Arg102 is the residue to look at first on this target. It is a long, positively charged side chain near the end of a target helix, with greasy surface (Ala98, Met99) just before it and an acid, Asp101, right beside it. A binder here has to handle oil and charge within a few ångströms. The target is an arsenate reductase from Actinomycetes, possibly only one domain of it.

Target sequence: MTSWTPDACTLPTAEQPLRVAEFDALFADAVQRVERPGDGRLRLVLDGAAEERARELAERETRCCSFFTFAFTSAREGEDTVVMEVTVPDEHAAVVEAMADRAEAVRSTS

The binder is a 73-residue minibinder. In the starting design its helix 1 does most of the work. Binder Phe15 sits among target Phe23, Phe27, Ala98, Met99 and Arg102, while binder Leu11 covers Phe68 and Val95. Helix 2 adds Lys24, which forms a salt bridge with target Asp101, and helix 3 and the loop after it reach target Thr13, Pro17 and Val20.

Starting binder sequence: NLNPPAEAYYLEIHFYLAAGLEEKALKAVRYAREELSEDEFKEVMDELKKNYPEYAGKVETLERELEEWLAAQ

In silico complex, binder last:
């Protein structure tokens, strides 16, 4: 019943590019692997040094009325990595497909 | 602020263009035009051009290609 409204969205539209640019920078700086489980899910295996930065970005995105859901999974023993899982509702699955394609493109050119 | 469907298309189109995947971007533009109101669609396309000057020309090209596709329907 409650219509969609951004709770923390005192952020003007002009700040959306900063958050999107932060995703691009994270992809370029930290993504080691991109995994595509399907069903509106994307897993980004990140350099462990990027965990705090990735968590902060996810928190800001969640606060700003995002349809994204983020989950972080601990690195496997012996790996200095963190897995960032991005999930969207089924009707927006193309967003995570596009994110995955972008992350792959940035990783392969680095 | 864009509503959730408009924001989703904004992000999808951005990431495809940033990845150099123009055919996928065009497909997303076509779906956006069908699903969003004219005002919402214009806002998405205008925000992309405003926020990303580096591919604003590609956005304009997608807009022209959309017009051609619509004229052929």
């Amino acid at each position: 019943m409650t219509s969609w409204t951004p709770d923390a969205c005192t952020l003007p539209t002009a700040e959306q590019p900063l958050r999107v640019a932060e995703f691009d920078a994270l992809f370029a700086d930290a993504v080691q692997r991109v995994e595509r489980p399907g069903d509106g899910r994307l897993r980004l295996v990140l350099d462990g040094a990027a965990e705090e930065r990735a968590r902060e970005l996810a928190e800001r995105e969640t606060r700003c009325c995002s349809f994204f859901t983020f989950a972080f999974t601990s690195a496997r023993e012996g790996e200095d990595t963190v897995v960032m899982e991005v999930t969207v509702p089924d009707e927006h699955a193309a967003v995570v497909e596009a994110m995955a394609d972008r992350a792959e493109a940035v990783r392969s050119t680095s | 602020n864009l509503n959730p469907p408009a924001e989703a298309y904004y992000l999808e189109i951005h990431f495809y263009l940033a990845a150099g995947l123009e055919e996928k971007a065009l497909k997303a533009v076509r779906y956006a035009r069908e699903e969003l109101s004219e005002d919402e669609f214009k806002e998405v396309m205008d925000e992309l051009k405003k926020n990303y000057p580096e591919y604003a020309g590609k956005v304009e090209t997608l807009e022209r290609e959309l017009e051609e596709w619509l004229a052929a329907q």

Every structure and every binding effect described here was computed, not measured at the bench.

Mutant 1: Y16D

Y16D, on helix 1 of the binder, was computed to be strongly unfavorable, so the starting design remained the running best. Tyr16 had rested against target Ala98 and Asp101. The model could not place Asp16 reliably, so its new contacts are unknown. A likely reason is charge: the mutation puts an acid where the old side chain touched the target's own acid, Asp101, and like charges repel.

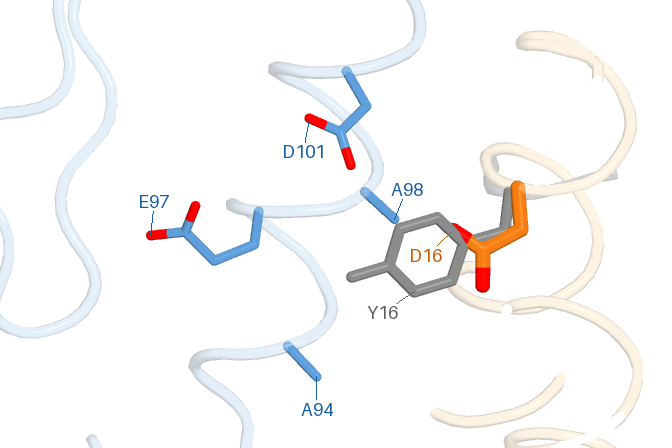
Close-up of Y16D, with the old side chain in gray, the new one in orange and target residues Ala94, Glu97, Ala98 and Asp101 in blue. Each close-up shows one of several predicted models, with close polar atoms joined by dashes; the text counts only contacts that most of the models share.

Mutant 2: N51M

This mutation swapped a polar side chain on helix 3 for a greasy one, and predicted affinity decreased sharply. The running best did not change. Asn51 had touched target Pro17, and Met51 still did. The one recorded loss was some distance away, where binder Leu11 no longer reached target Val95. The contacts at position 51 itself don't explain so large a drop.

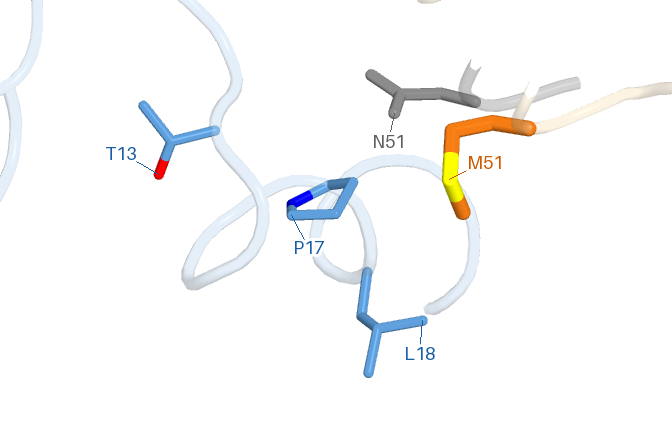
Close-up of N51M, with target residues Thr13, Pro17 and Leu18.

Mutant 3: Y16M and E47H

Here two mutations came together, Y16M on helix 1 and E47H on helix 3, and the pair was heavily disfavored by the calculation. Neither was kept. Tyr16 had covered target Ala98 and Asp101, and Glu47 had sat against target Thr13. Neither replacement was placed with any certainty. Methionine can't offer Asp101 a charge or a hydrogen bond, which may have hurt, but the two mutations were never separated, so the blame can't be divided.

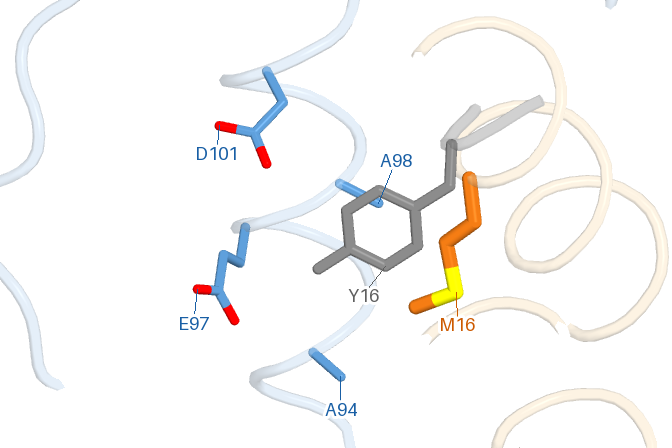
Close-up of Y16M, with target residues Ala94, Glu97, Ala98 and Asp101.

Mutant 4: A18V

Predicted binding was much weaker with A18V, and the running best stayed the starting design. Ala18 lies on helix 1 directly against target Arg102, and its backbone, not its side chain, hydrogen-bonds to that arginine. The model gave no trustworthy position for Val18. Valine is only a little larger than alanine, but the likeliest problem is still bulk, since a backbone contact needs the two chains to come close together.

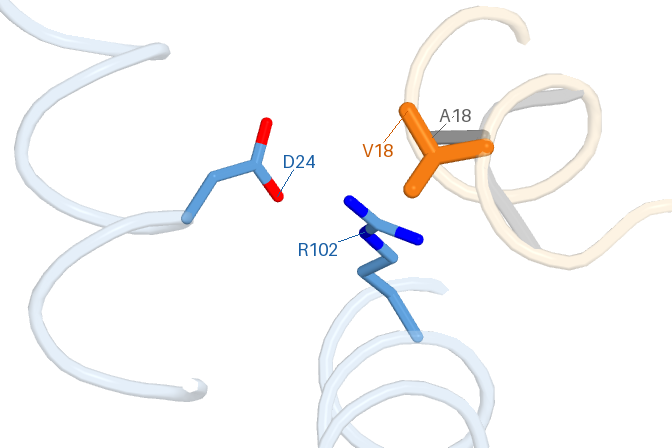
Close-up of A18V, laid onto the earlier design's pose, with target residues Asp24 and Arg102.

Mutant 5: Y16R

Y16R was computed to be favorable, and it was carried forward as the new running best. Tyr16 had only packed against target Ala98 and Asp101. Arg16 kept the contact with Ala98, formed a salt bridge with Asp101, and used its side chain to hydrogen-bond to the backbone of target Glu97. Opposite charge is the natural explanation: a positive side chain suits a spot beside an acid. In the same model, binder Glu7 was no longer close to target Glu61, a pairing of like charges, and binder Glu12 lost its contact with target Val95.

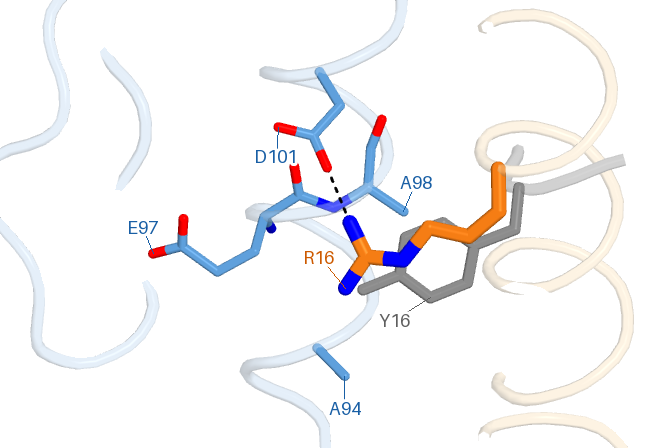
Close-up of Y16R, with target residues Ala94, Glu97, Ala98 and Asp101.

Mutant 6: L11Y

With L11Y, predicted affinity decreased, though less severely than in the worst mutants above. The running best kept its leucine. Leu11, on helix 1, had packed against target Phe68 and Val95. Tyr11 kept Phe68 and gained contact with target Glu61, including a hydrogen bond, but lost Val95. The whole pose shifted, binder Glu7 came back near Glu61, and Arg16 lost its hydrogen bond to the backbone of Glu97. Perhaps the larger, more polar ring suited this greasy patch less well, and the new hydrogen bond didn't make up for it.

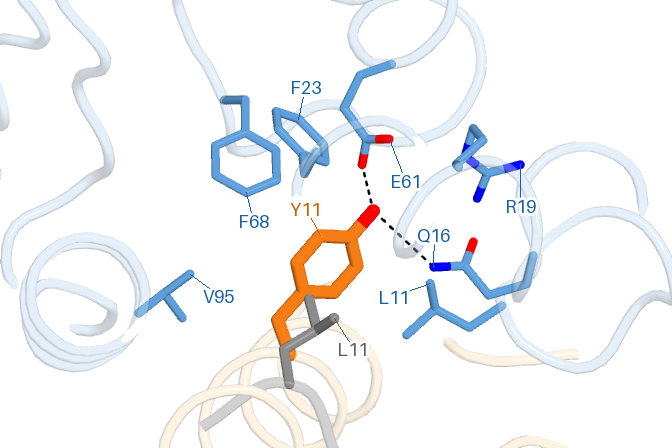
Close-up of L11Y, with target residues Leu11, Gln16, Arg19, Phe23, Glu61, Phe68 and Val95.

Mutant 7: E12W

E12W was expected to reduce affinity by a wide margin, and it was dropped. In the running best, Glu12 lay on helix 1 against two small target residues, Ala94 and Ala98. Trp12 could not be positioned with confidence. Size is the probable culprit, because tryptophan is far bulkier than glutamate and this part of the helix sits close to the target.

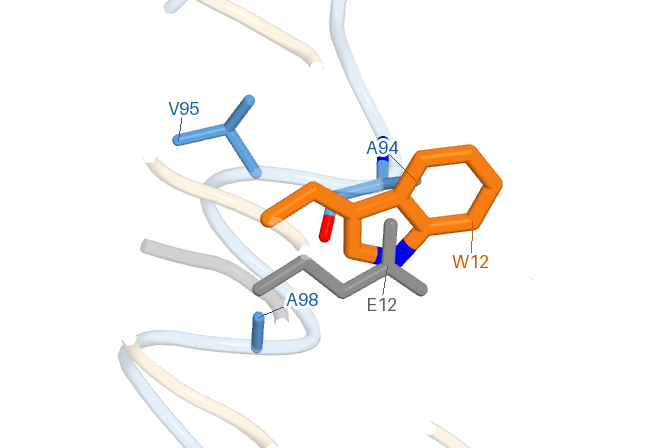
Close-up of E12W, with target residues Ala94, Val95 and Ala98.

Mutant 8: F15Y

This mutation adds a single hydroxyl group, yet the calculation strongly disfavored it, and Phe15 stayed. In the running best, Phe15 touched target Val20, Phe23, Phe27, Ala98, Met99 and Arg102. Tyr15 held on to four of these but lost both phenylalanines. Elsewhere, binder His14 lost its hydrogen bond to target Asp24, Arg16 lost the one to the backbone of Glu97, and Ala19 moved off Asp101, while binder Pro5 gained contact with target His92. The likely cause is a polar group brought into a greasy pocket.

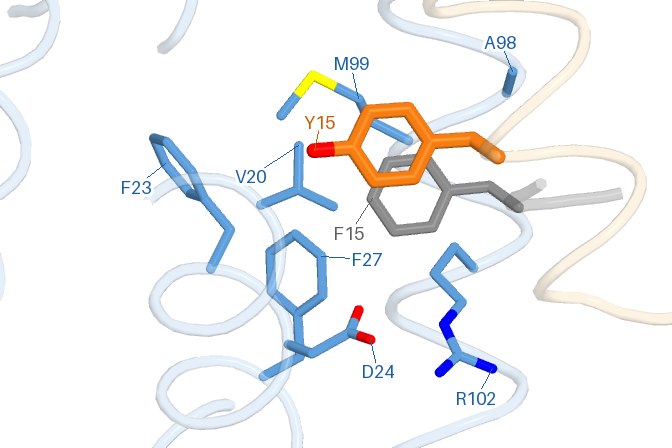
Close-up of F15Y, with target residues Val20, Phe23, Asp24, Phe27, Ala98, Met99 and Arg102.

Mutant 9: K24L

Predicted binding was far weaker after K24L, so the lysine was retained. Lys24, on helix 2, had one recorded job, a salt bridge with target Asp101. Leu24 had no dependable placement, but whatever its position, leucine has no charge to offer. Arg16 also paired with Asp101 in the running best, and it evidently didn't cover for the missing lysine in the prediction.

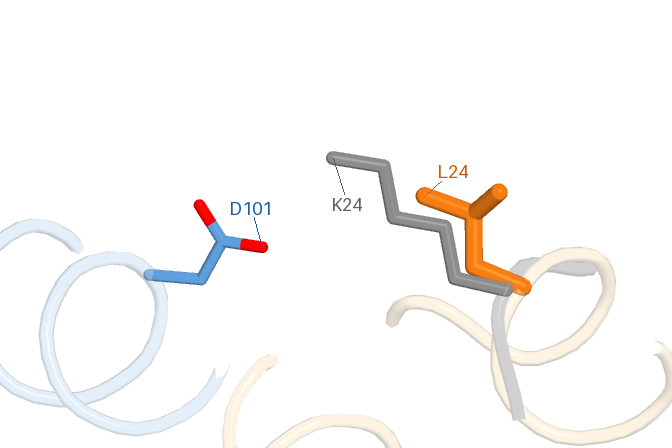
Close-up of K24L, laid onto the earlier design's pose, with target residue Asp101.

Mutant 10: N1D and L11F

N1D, in the loop at the start of the binder, was combined with L11F on helix 1. Together they were computed to be highly unfavorable, and the running best was unchanged. Asn1 had only brushed target Leu11, and Asp1 made no lasting contact. Phe11 kept target Phe68 and picked up Val20 but lost Val95, and Arg16 again lost its hydrogen bond to the backbone of Glu97. The ring may fit worse than leucine's compact side chain, though a share of the loss could belong to N1D.

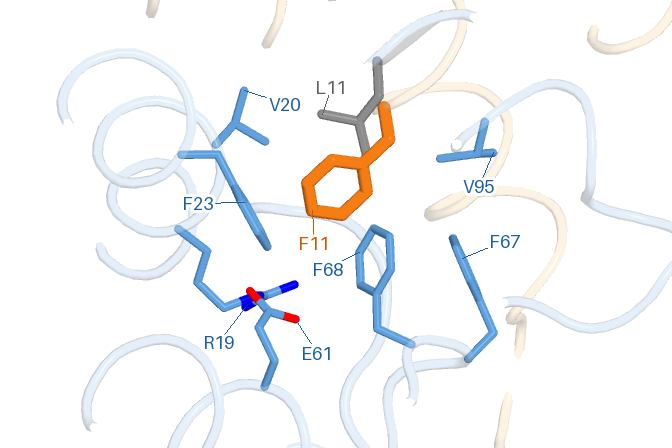
Close-up of L11F, with target residues Arg19, Val20, Phe23, Glu61, Phe67, Phe68 and Val95.

Mutant 11: H14Y and Y52F

These two mutations, H14Y on helix 1 and Y52F in the loop after helix 3, were favored by the calculation as a pair, and both entered the running best. His14 had packed on target Val20 and hydrogen-bonded to Asp24. Tyr14 did the same and also packed against Asp24. Tyr52 had touched Val20, and Phe52 added Pro17. An aromatic ring with a hydroxyl suits a greasy residue beside an acid, and a plain ring suits valine and proline. Which mutation mattered more is unknown. The hydrogen bond from Arg16 to the backbone of Glu97 was absent here, so the gain didn't depend on it.

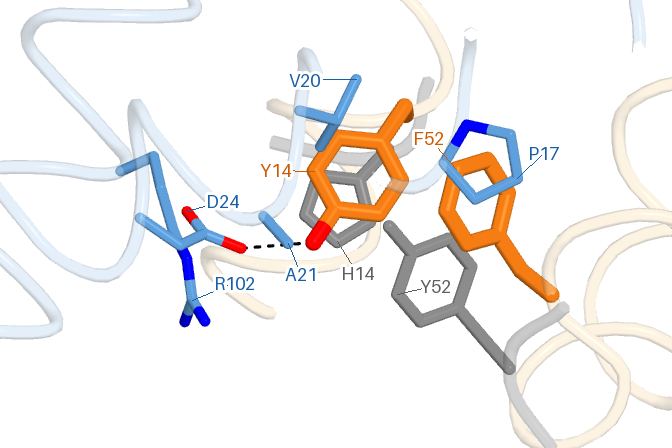
Close-up of H14Y and Y52F, with target residues Pro17, Val20, Ala21, Asp24 and Arg102.

Mutant 12: R16L

R16L was expected to reduce affinity greatly, and Arg16 was kept. In the running best it packed on target Ala98 and formed a salt bridge with Asp101. Leu16 still covered Ala98 and added Ala94, but the salt bridge was gone. The pose also shifted, bringing binder Glu7 back near target Glu61. Losing the charge opposite Asp101 is the simplest explanation, since greasy contact was not lacking.

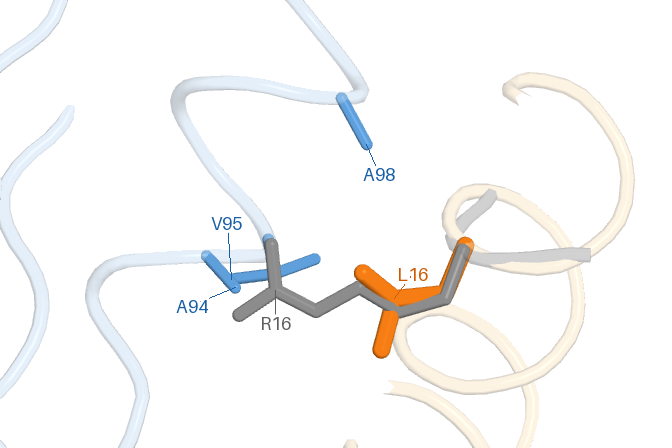
Close-up of R16L, with the old binder laid onto the new pose and target residues Ala94, Val95 and Ala98.

Mutant 13: Y14D and F15Q

Two neighbors on helix 1 changed at once, Y14D and F15Q, and predicted affinity fell steeply. Both were rejected. Tyr14 had packed on target Val20 and Asp24 and hydrogen-bonded to Asp24, while Phe15 had filled the pocket of Val20, Phe23, Ala98, Met99 and Arg102. Neither new side chain was placed reliably. Asp14 would set an acid near an acid, and Gln15 would replace a greasy ring with a polar chain. Either could account for the loss, and the pair doesn't say which did.

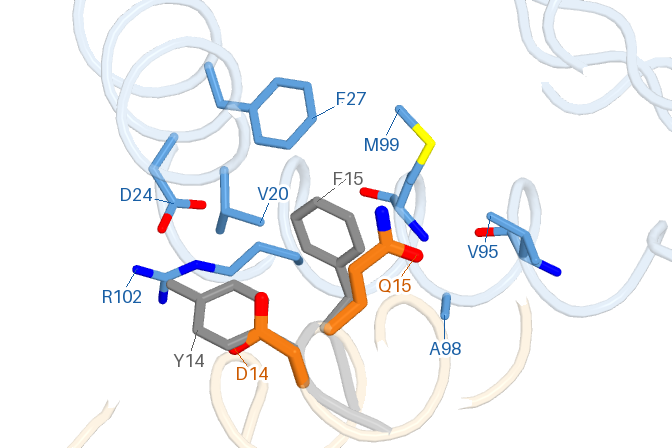
Close-up of F15Q and Y14D, laid onto the earlier design's pose, with target residues Val20, Asp24, Phe27, Val95, Ala98, Met99 and Arg102.

Mutant 14: A18D

A18D was strongly disfavored by the calculation, leaving the running best as it was. Ala18 still packed on target Arg102 and hydrogen-bonded to it through its backbone. On charge alone, an acid facing an arginine looks attractive. The model, however, had no firm position for Asp18. As with valine at this position, the side chain is larger than alanine's, so a lack of room is the explanation that fits both.

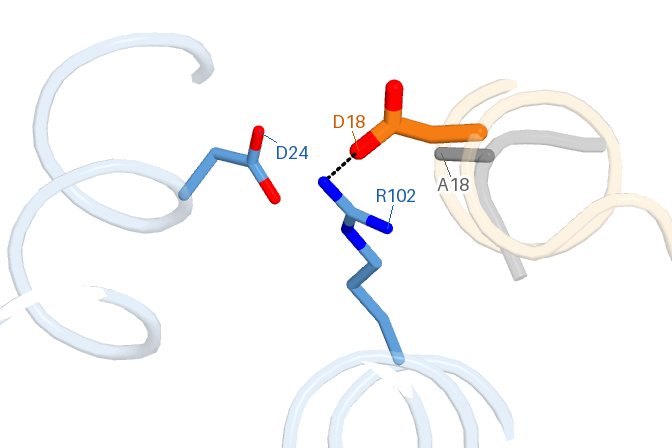
Close-up of A18D, with target residues Asp24 and Arg102.

Mutant 15: N51D

Predicted binding was stronger with N51D, and the mutation was carried forward. Asn51, on helix 3, had packed on target Pro17, and Asp51 did exactly the same. No contact was recorded as gained or lost, so the contacts don't explain the improvement. The most that can be said is that an acid was favored here, whereas greasy methionine was not.

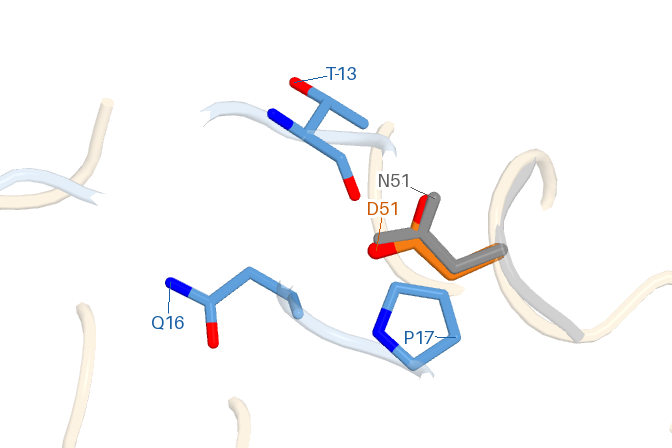
Close-up of N51D, with target residues Thr13, Gln16 and Pro17.

Mutant 16: F15H

F15H was computed to be very unfavorable, and Phe15 held its place. It had been touching target Val20, Phe23, Phe27, Ala98, Met99 and Arg102, and His15 had no confident placement among them. Histidine is still aromatic, but it is smaller and more polar than phenylalanine, which probably suits this greasy pocket poorly.

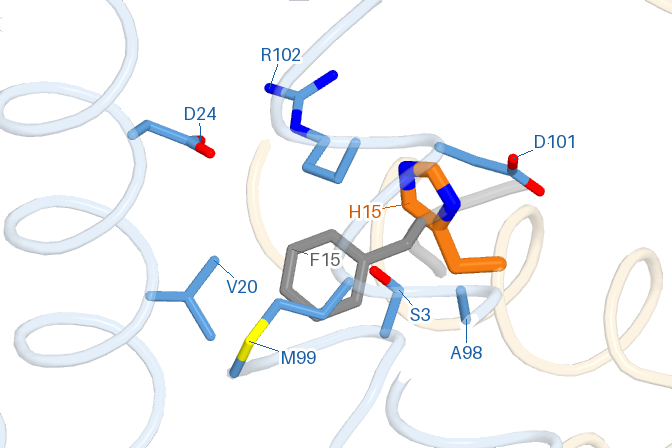
Close-up of F15H, with target residues Ser3, Val20, Asp24, Ala98, Met99, Asp101 and Arg102.

The overall best

The best design was the one that came out of N51D. It carries four mutations relative to the start, H14Y, Y16R, N51D and Y52F, and its predicted binding is far stronger. Its modelled interface is confident. It also shows binder Glu7 in a salt bridge with target Arg19 and binder Glu47 hydrogen-bonded to target Thr13.

Final binder sequence: NLNPPAEAYYLEIYFRLAAGLEEKALKAVRYAREELSEDEFKEVMDELKKDFPEYAGKVETLERELEEWLAAQ

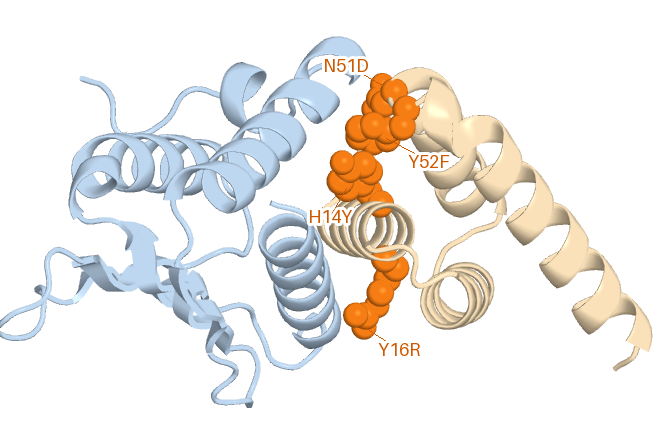
The whole final complex, with the target in pale blue, the binder in pale orange and the side chains that differ from the start as orange spheres.

What this target wants from a binder

The predictions favor a helix with phenylalanine at position 15, in the pocket lined by target Val20, Phe23, Phe27, Ala98, Met99 and Arg102. Tyrosine and histidine each failed there alone, and glutamine failed alongside Y14D. Next to it, position 11 favors leucine against Phe68 and Val95. Tyrosine was worse, and phenylalanine lost in company with N1D.

Target Asp101 calls for positive charge. Arginine at 16 and lysine at 24 are both favored, and replacing either with leucine was costly. An acid at 16 should be avoided.

Where the helix runs close to the target, small is safer. Position 18 favors alanine beside Arg102, with both valine and aspartate rejected, and position 12 is better left as glutamate than filled with tryptophan.

Around target Val20, Asp24 and Pro17, the predictions favor tyrosine at 14 and phenylalanine at 52, though these were only tested together. Position 51 favors aspartate over asparagine and disfavors methionine, for reasons the contacts don't show. Glutamate at 47 is worth keeping near Thr13, but the evidence is thin, since its only replacement was tried together with Y16M.